# Substitutions in a nanobody against a transposase

The target is a transposase, possibly just one domain of it, and the binder is a 121-residue nanobody (VHH). All structures and binding outcomes here come from computation, and none has been measured.

Target sequence: MPPRNEALPTVMRRLAAGKMLMEGASVSDVAAQLHISENTVRKYRALMNEGGLESLRQMSVGGRSSVLDEAAMEWIAAALRGPASIHGFPSDAWTSNRLRELIRSRFGVSYSRVYTWQIATNLGLGHRLTKSRK

Starting nanobody: EVQLVESGGGTVQPGGSLRLSCEVSGTISSIRSSGWDRQAPGKQRELVATISSGGTTKYADSVKGRFAISRDKDKNTVYLEMNNLKPEDTAVYYCDVPYLRSGVGILSISWGQGTQVTVSS

Here is the predicted structure of the unmutated complex.
């Protein structure tokens, strides 16, 4: 039988965490028993509240956000080449925060500030992101 | 995987109206939002309108008050009503659908082949 997502160590750990949370285990107990961070357990709990164990099964490995493929990256590149105002922002400038919000609103994934900047850089469009003055 | 077919384009005079349709097929789970892009000859593709899974709509400033995006969940169809069309609205219009690929944790987006809208006097 080919490996399933449940056979991967990380997927198995996510499903185990979900089962423990369903049984009433605390965030700290789940984190300690499964050797994962409390932040990761809180993410799993949120996903469980939204869509049960199936939400955890579909989540990316290691509790990280899902990966954008080439088509999704090209959509983001097209957005960065134009003004941010087209996407509902109050001005034309792009920032890391605006790019994070664009990705969250369109794709439903929250990336770190650093990874978001790397996305723009890997597209050759890092120069489109202005730094916050504060 | 999601497949999209756009229709409803055509040629109209300035001030005219058109209604674009986008039929969505394939695996429908994990669709994150729907939108319409357009690309005029020699220009970059730009987002025109979006509708979230919860029904929130957003528009480019150039089309606010003239265009309306909607969705019929029963028919898996996304619409763009375009009113008071102007020559600068001439473009190929593409439906776009961001989605999570089932069982893999990869986020993708699909477009159709587009439908031509031409506004000429």
């Amino acid at each position: 039988m080919p490996p399933r997502n449940e056979a991967l160590p990380t997927v198995m750990r996510r499903l185990a965490a979900g089962k423990m949370l369903m049984e009433g285990a605390s965030v700290s107990d789940v984190a300690a028993q499964l050797h994962i961070s409390e932040n990761t357990v809180r993410k799993y709990r949120a996903l469980m509240n939204e869509g049960g164990l199936e939400s955890l099964r579909q989540m990316s490995v290691g509790g990280r956000s899902s990966v954008l493929d080439e088509a999704a990256m090209e959509w983001i590149a097209a957005a960065l080449r134009g003004p941010a105002s087209i996407h509902g922002f109050p001005s034309d400038a792009w920032t890391s925060n605006r790019l994070r919000e664009l990705i969250r609103s369109r794709f439903g994934v929250s990336y770190s500030r650093v990874y978001t900047w790397q996305i723009a850089t890997n597209l050759g469009l890092g120069h489109r992101l202005t730094k916050s003055r504060k | 995987e999601v497949q999209l077919v756009e229709s409803g384009g055509g040629t109209v005079q300035p001030g005219g109206s058109l209604r674009l349709s986008c039929e969505v097929s394939g695996t429908i789970s994990s669709i994150r939002s729907s939108g319409w892009d357009r690309q005029a000859p020699g220009k970059q593709r730009e987002l025109v309108a979006t509708i979230s899974s919860g029904g929130t709509t957003k528009y480019a400033d150039s089309v606010k008050g003239r265009f309306a995006i909607s969705r019929d969940k029963d028919k898996n169809t996304v619409y763009l009503e375009m009113n008071n069309l102007k020559p600068e609205d001439t473009a190929v219009y593409y439906c776009d659908v961001p989605y999570l690929r089932s069982g893999v944790g990869i986020l993708s987006i699909s477009w159709g082949q587009g439908t031509q809208v031409t506004v000429s006097s």

Numbering runs sequentially along each chain, without an antibody numbering scheme.

In the starting design, CDR3 lies along a target loop, pairing backbones with target Val67 and Asp69. Binder Leu107 packs against target Ser66, Leu68, Phe107 and Val109, while binder Ile109 and Trp111 rest on the helix carrying Ala71 and Trp75. Salt bridges join binder Asp96 to target Arg106 and binder Arg101 to target Asp69. CDR1 meets target Arg106 and Phe107, and the framework touches target Ile86 and His87.

Each step substitutes binder residues in the reference, the best design so far, and is compared with it.

## Step 1: R32N + S34T + I106R + S108T

This variant is predicted to bind far worse, with no reliable placement on the target. In the reference, CDR1 residues Arg32 and Ser34 hydrogen-bond to target Phe107 and Arg106, while CDR3 residues Ile106 and Ser108 contact target Asp69. Asparagine may lack arginine's reach, but any of these substitutions could be responsible.

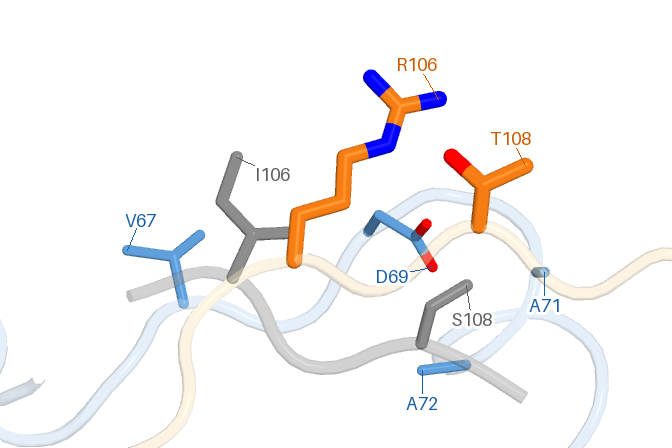
I106R and S108T overlaid on the reference pose near target Val67, Asp69, Ala71 and Ala72, with old side chains gray, new ones orange and target residues blue. The close-ups each come from a single predicted structure, whose polar contacts are dashed; a bond that most other predictions lack is treated as absent in the text.

## Step 2: S52Y

Predicted binding is far worse. Ser52 in CDR2 has no consistent target contact, and the tyrosine variant cannot be positioned with confidence, so the contacts offer no explanation. The starting design remains the reference.

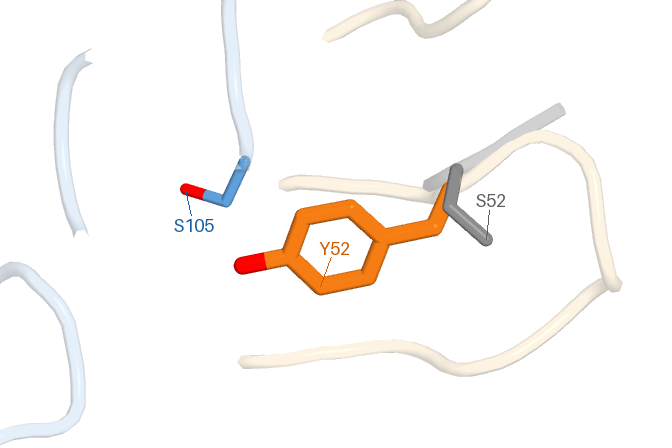
S52Y overlaid on the reference pose beside target Ser105.

## Step 3: P98A

The alanine variant is predicted to bind better and becomes the reference. Like the proline, Ala98 in CDR3 packs against target Arg106 and Phe107. Binder Ser34 loses its backbone hydrogen bond to target Arg106, and binder Ala60 leaves target Ile86, so contacts do not account for the gain. Removing proline's ring may let the CDR3 backbone settle more comfortably.

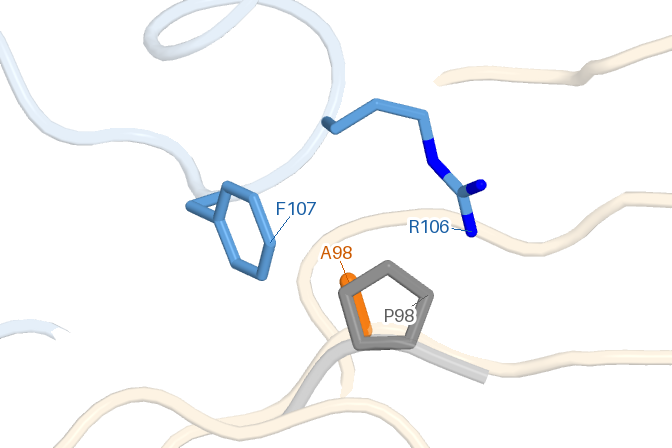
P98A beside target Arg106 and Phe107.

## Step 4: R32S + D96E + I109W

The prediction is for far worse binding, and the pose becomes uncertain. Previously, binder Arg32 lay against target Phe107, Asp96 paired with target Arg106, and Ile109 packed on target Ala71 and Trp75. Serine offers little packing surface, glutamate extends the charge's reach, and tryptophan may crowd the helix. Their effects cannot be separated.

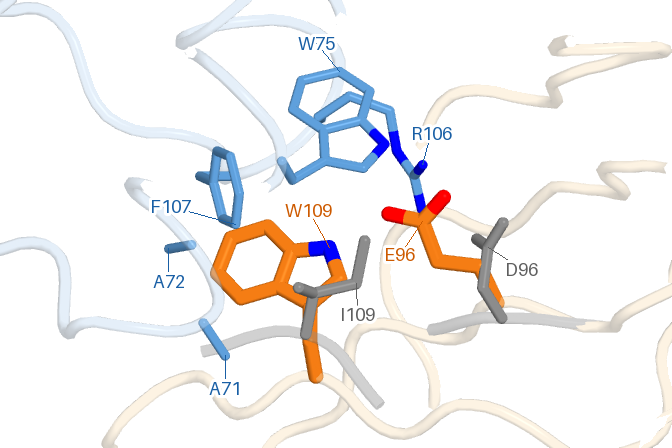
I109W and D96E overlaid on the reference pose near target Ala71, Trp75, Arg106 and Phe107.

## Step 5: S52Y + K58R + G105N

Together these are predicted to bind far better, making a new reference. In CDR2, Ser52 only grazed target Ser105, whereas Tyr52 packs on target Ser105 and Arg106. Lys58 skimmed target His87 and Glu101, whereas Arg58 hydrogen-bonds to the backbone of target Ser85 and packs on His87 and Gly88. In CDR3, Asn105 keeps glycine's backbone bond to target Val67 and adds hydrogen bonds to target Ser66 and the Arg64 backbone.

Elsewhere, binder Ser30 gains a hydrogen bond to target Gln58, while Leu47 and Ala98 lose some packing. Arginine and asparagine plausibly suit the exposed backbone groups here, though neither is tested alone. S52Y fared badly by itself in step 2, so its effect appears to depend on the surrounding sequence.

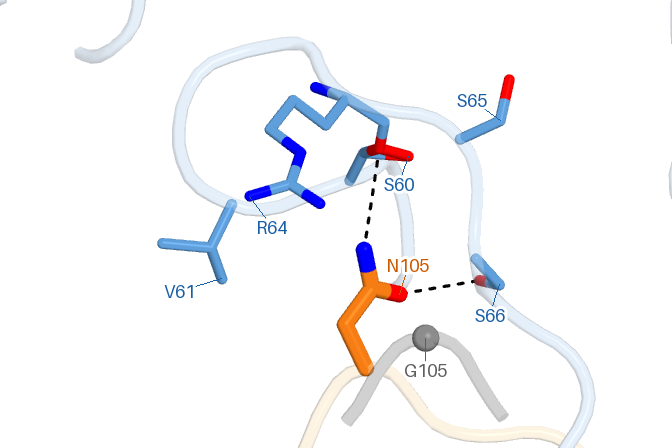
G105N near target Arg64, Ser65 and Ser66, with the old binder overlaid on the new pose.

## Step 6: T56I

Predicted binding is about the same, and the reference stands. Neither threonine nor isoleucine at this CDR2 position holds a contact with the target. Binder Ser30 loses its hydrogen bond to target Gln58 at no evident cost.

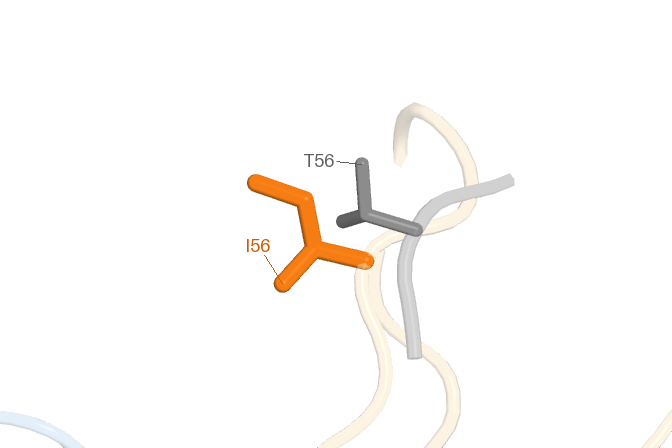
T56I, with no target residue near enough to draw.

## Step 7: S29H + R32V + S33H + T50I

This combination is predicted to bind far worse and has no dependable pose. Binder Ser29 was free of the target, but Arg32 hydrogen-bonded to target Gln58 and the backbone of Phe107 and Gly108. Binder Ser33 bonded to target Arg106, on which Thr50 also packed. Valine cannot replace arginine's hydrogen bonds, and the larger histidine and isoleucine may crowd target Arg106.

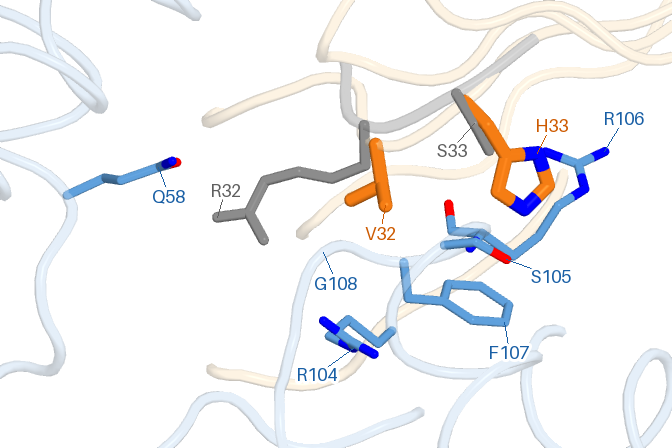
R32V and S33H overlaid on the reference pose near target Gln58 and Arg104 through Gly108.

## Step 8: S33Y + T50S + S108A

Binding is predicted to be far worse, with the nanobody's position unresolved. Binder Ser33 and Thr50 both contacted target Arg106, where tyrosine adds bulk and serine removes a methyl group. Ala108 also lacks the hydroxyl with which binder Ser108 bonded to target Asp69. Either site could contribute.

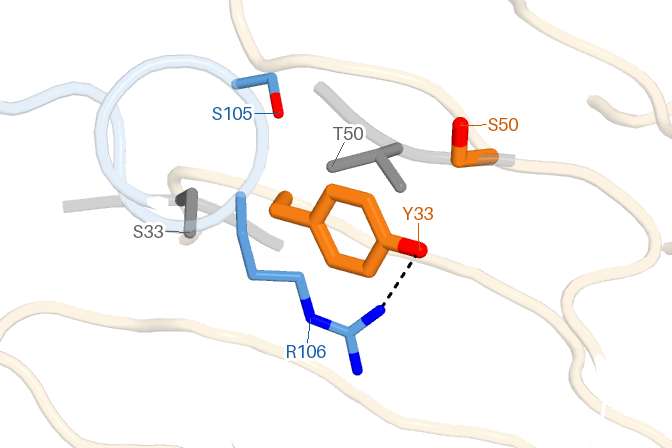
S33Y and T50S beside target Ser105 and Arg106.

## Step 9: R32Q + D96E + L100N + L107Y

These substitutions give far worse predicted binding and no trustworthy pose. Binder Leu100 only brushed the target, but Arg32 bonded near target Phe107, Asp96 paired with target Arg106, and Leu107 nestled among target Leu68, Phe107 and Val109. Tyrosine may be too large and polar for that hydrophobic site, although the other changes confound this reading.

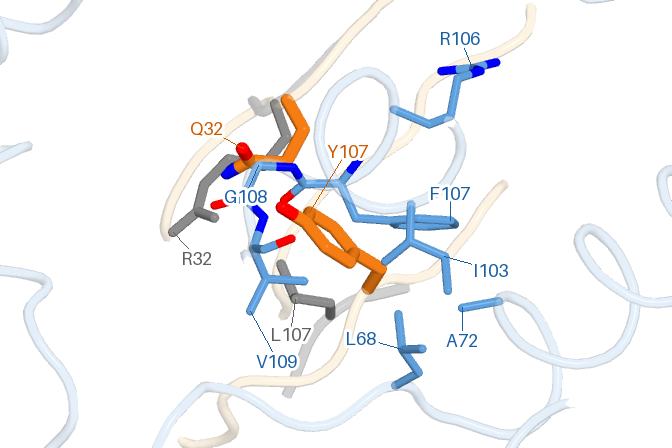
L107Y and R32Q overlaid on the reference pose near target Leu68, Phe107, Gly108 and Val109.

## Step 10: R32F + L100H + S108F

The variant is predicted to bind far worse, and no pose is convincing. Phenylalanine cannot supply the side-chain hydrogen bonds that binder Arg32 made to the target backbone or that Ser108 made to target Asp69. Those losses seem likelier causes than replacing the lightly engaged Leu100.

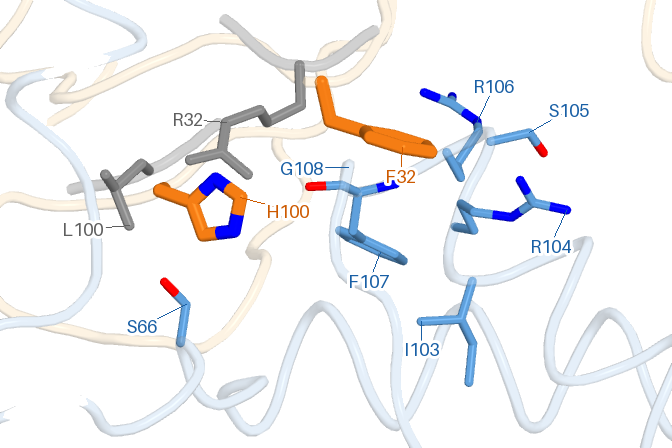
R32F and L100H overlaid on the reference pose near target Ser66 and Ile103 through Gly108.

## Step 11: S33L + S53A + S108T

Far worse binding is predicted, without a settled placement. Leucine removes the hydroxyl of binder Ser33 beside target Arg106, while Ser53 in CDR2 had only glancing contacts. Thr108 keeps a hydroxyl that could serve target Asp69, but its branching may hinder the fit.

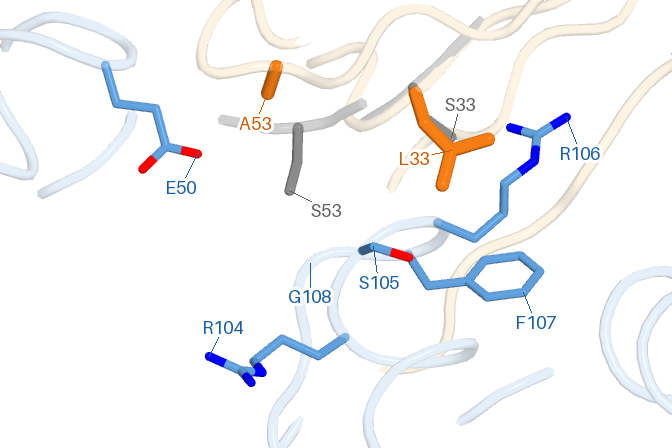
S33L and S53A overlaid on the reference pose near target Glu50 and Arg104 through Gly108.

## Step 12: G54S

The prediction for binding is essentially unchanged, so the step 5 reference stays. Gly54 in CDR2 grazed target Glu50, and serine merely grazes Glu50 and Gly51. Binder Ala98 regains packing on target Arg106 as Thr50 loses it, and Ser30 releases target Gln58. This edge position seems to tolerate a small side chain.

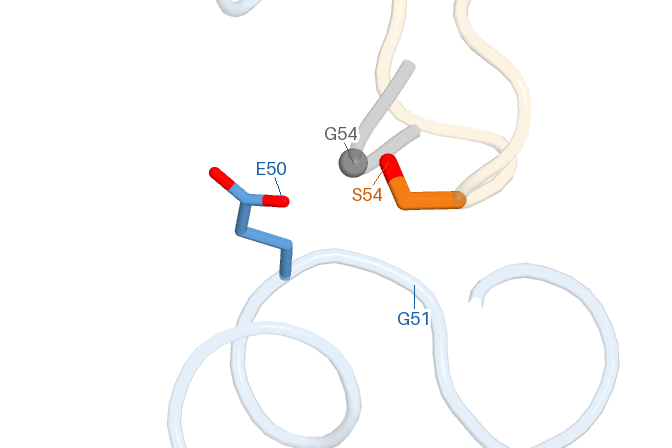
G54S beside target Glu50 and Gly51.

## Step 13: S33H + S53K + R101K + N105Y

This set is predicted to bind far worse, leaving the pose in doubt. Bulky rings replace binder Ser33 and Asn105, which hydrogen-bonded to target Arg106 and Ser66, respectively. Lys101 keeps the charge that paired with target Asp69 but lacks arginine's geometry, and Lys53 may bring positive charge near target Arg104. No single cause is isolated.

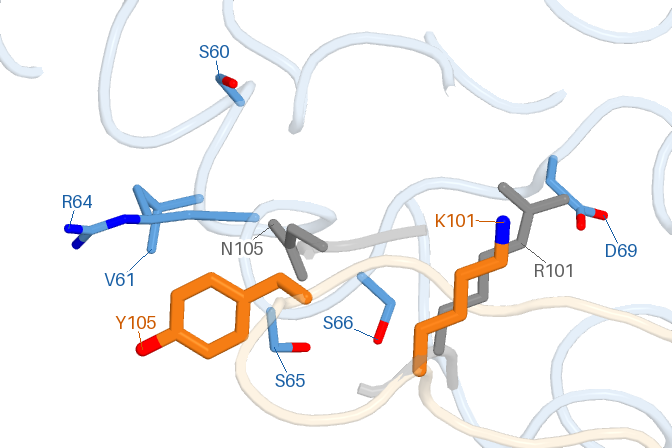
N105Y and R101K near target Arg64, Ser65, Ser66 and Asp69.

## Step 14: A98M + R101Y + L107I

Predicted binding becomes far worse, and the nanobody has no clear placement. All these substitutions lie in CDR3. Methionine needs more room than Ala98 against target Phe107, and Tyr101 cannot form the salt bridge to target Asp69. Ile107 stays hydrophobic, but its branching may fit target Leu68 and Val109 less well.

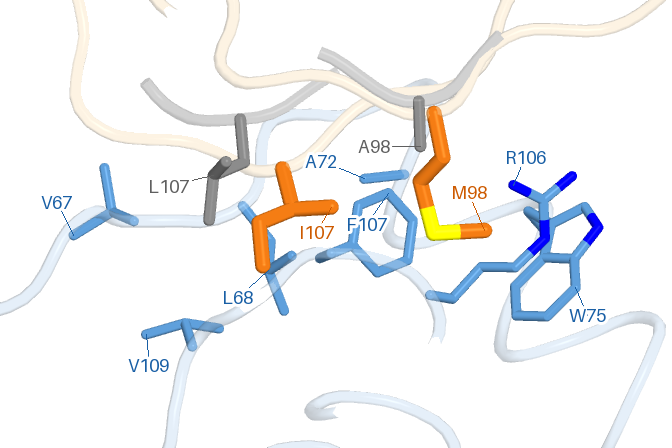
L107I and A98M overlaid on the reference pose near target Leu68, Trp75, Arg106, Phe107 and Val109.

## Step 15: T56I + S102A + V104T + I106T

This variant is predicted to bind better and takes over as the reference. Binder positions 56, 102 and 104 have no persistent target contact before or after, and Thr106 packs on target Asp69 as isoleucine did. Binder Ala98 gains packing on target Arg106, while Thr50 and Ser30 lose their contacts.

The contacts do not explain the gain. T56I alone was neutral, which points tentatively to CDR3, where a polar threonine may be a better neighbor for the target's aspartate.

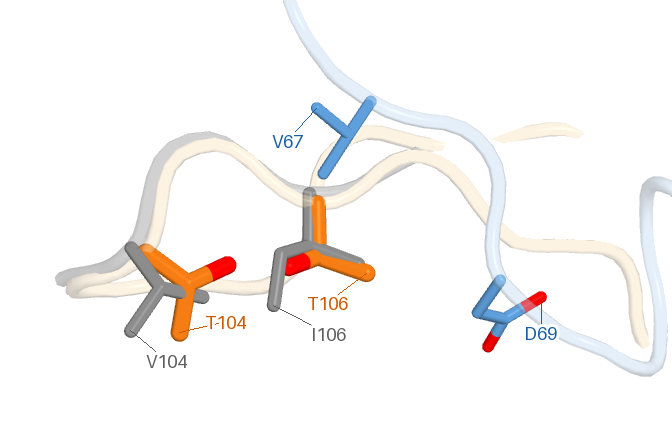
I106T and V104T near target Val67 and Asp69, with the old binder overlaid on the new pose.

## Step 16: Y52T + Y99R + N105R + T106I

The result is far worse predicted binding, with a shifted pose. Binder Thr52 only skims target Ser105, where tyrosine packed. Arg105 keeps the backbone bond to target Val67 but loses asparagine's hydrogen bonds to target Ser65 and Ser66. Position 99 stays out of contact, and Ile106 still packs on target Asp69.

Binder Arg58 gains a salt bridge to target Glu101 but leaves Gly88, Leu47 picks up target His87, and Ile109 leaves target Ala71. The new contacts apparently do not offset the losses.

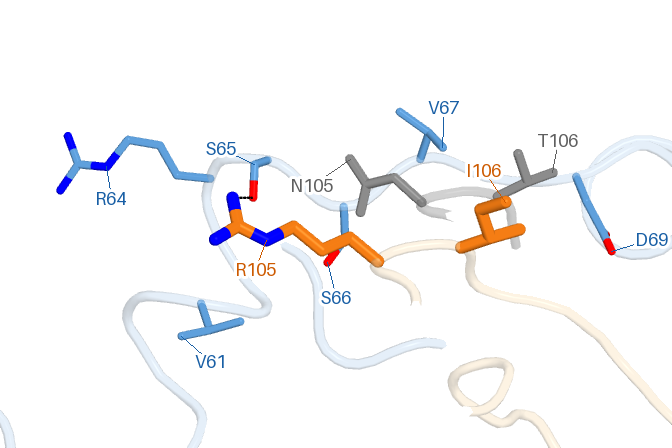
N105R and T106I near target Val61, Arg64 through Val67, and Asp69.

## Step 17: S33T + Y52R + S53G

The nanobody is predicted to bind far worse. Binder Thr33 hydrogen-bonds to the backbone of target Ser105 and Arg106 but loses serine's bond to the Arg106 side chain. Gly53 gains a backbone bond to target Glu50. Arg52 gives up tyrosine's packing on target Ser105 and sits near target Arg104, so charge repulsion is a plausible contributor.

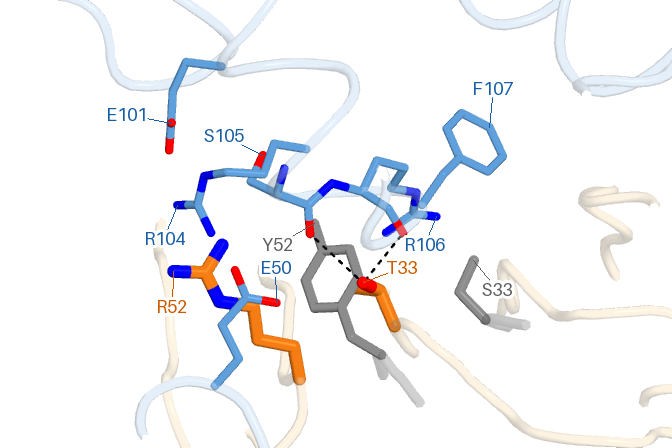
S33T and Y52R near target Glu50, Glu101 and Arg104 through Phe107.

## Step 18: T106I + L107T + S108V

These CDR3 substitutions are predicted to bind far worse. Binder Thr107 keeps the backbone bonds and packing on target Leu68 and Phe107, but no longer packs on Ser66 or Val109. At target Asp69, Ile106 makes only slight contact, Val108 packs where serine hydrogen-bonded, and the Arg101 salt bridge disappears. Binder Ile109 gains target Ala72. The likely cost is an underfilled hydrophobic site alongside a carboxylate deprived of polar partners.

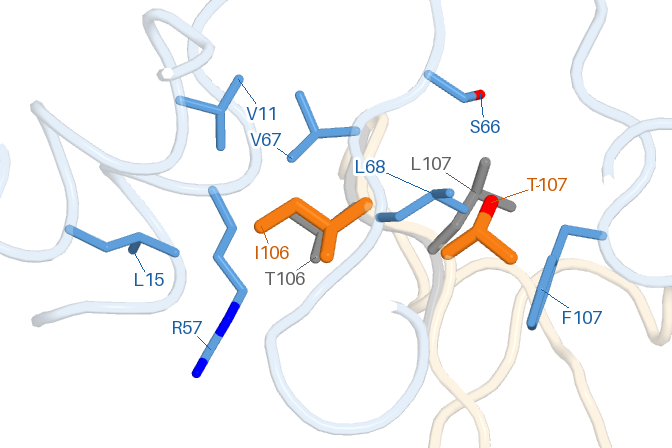
L107T and T106I near target Ser66, Val67, Leu68 and Phe107, with the old binder overlaid on the new pose.

## The final design

The best design is that of step 15, carrying S52Y + T56I + K58R + P98A + S102A + V104T + G105N + I106T. It is predicted to bind far better than the starting nanobody, and its modelled interface is confident.

Final sequence: EVQLVESGGGTVQPGGSLRLSCEVSGTISSIRSSGWDRQAPGKQRELVATIYSGGITRYADSVKGRFAISRDKDKNTVYLEMNNLKPEDTAVYYCDVAYLRAGTNTLSISWGQGTQVTVSS

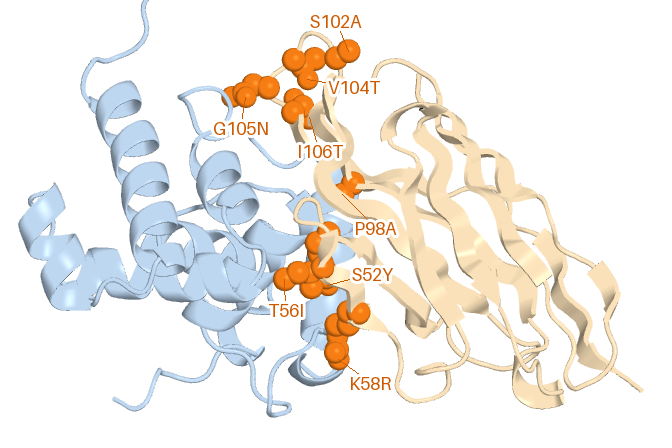
The final complex, with the target pale blue, the binder pale orange and side chains that differ from the start as orange spheres.

## What this target wants from a binder

The predictions favor a CDR3 that pairs its backbone with target Val67 and Asp69 and sets binder Leu107 among target Leu68, Phe107 and Val109. Polar side chains suit the flanks: binder Asn105 at target Ser65 and Ser66, and Arg101, Thr106 and Ser108 around target Asp69. Hydrophobic binder Ile109 and Trp111 cover target Trp75.

Around target Arg106 and Phe107, they favor binder Asp96 for the salt bridge, a small hydroxyl-bearing Ser33, a compact Ala98, and Arg32 reaching the target backbone. Binder Arg58 engages target Ser85 through Gly88, and Tyr52 packs on target Ser105, though tyrosine appears only in a gain shared with K58R and G105N. Positions 54 and 56 each tolerate the substitution tried.

The predictions argue against bulk at binder position 33, replacing binder Arg32 or Leu107, stripping polar partners from target Asp69, and placing positive charge near target Arg104. These cautions come from combined substitutions, so each is an inference about the individual position.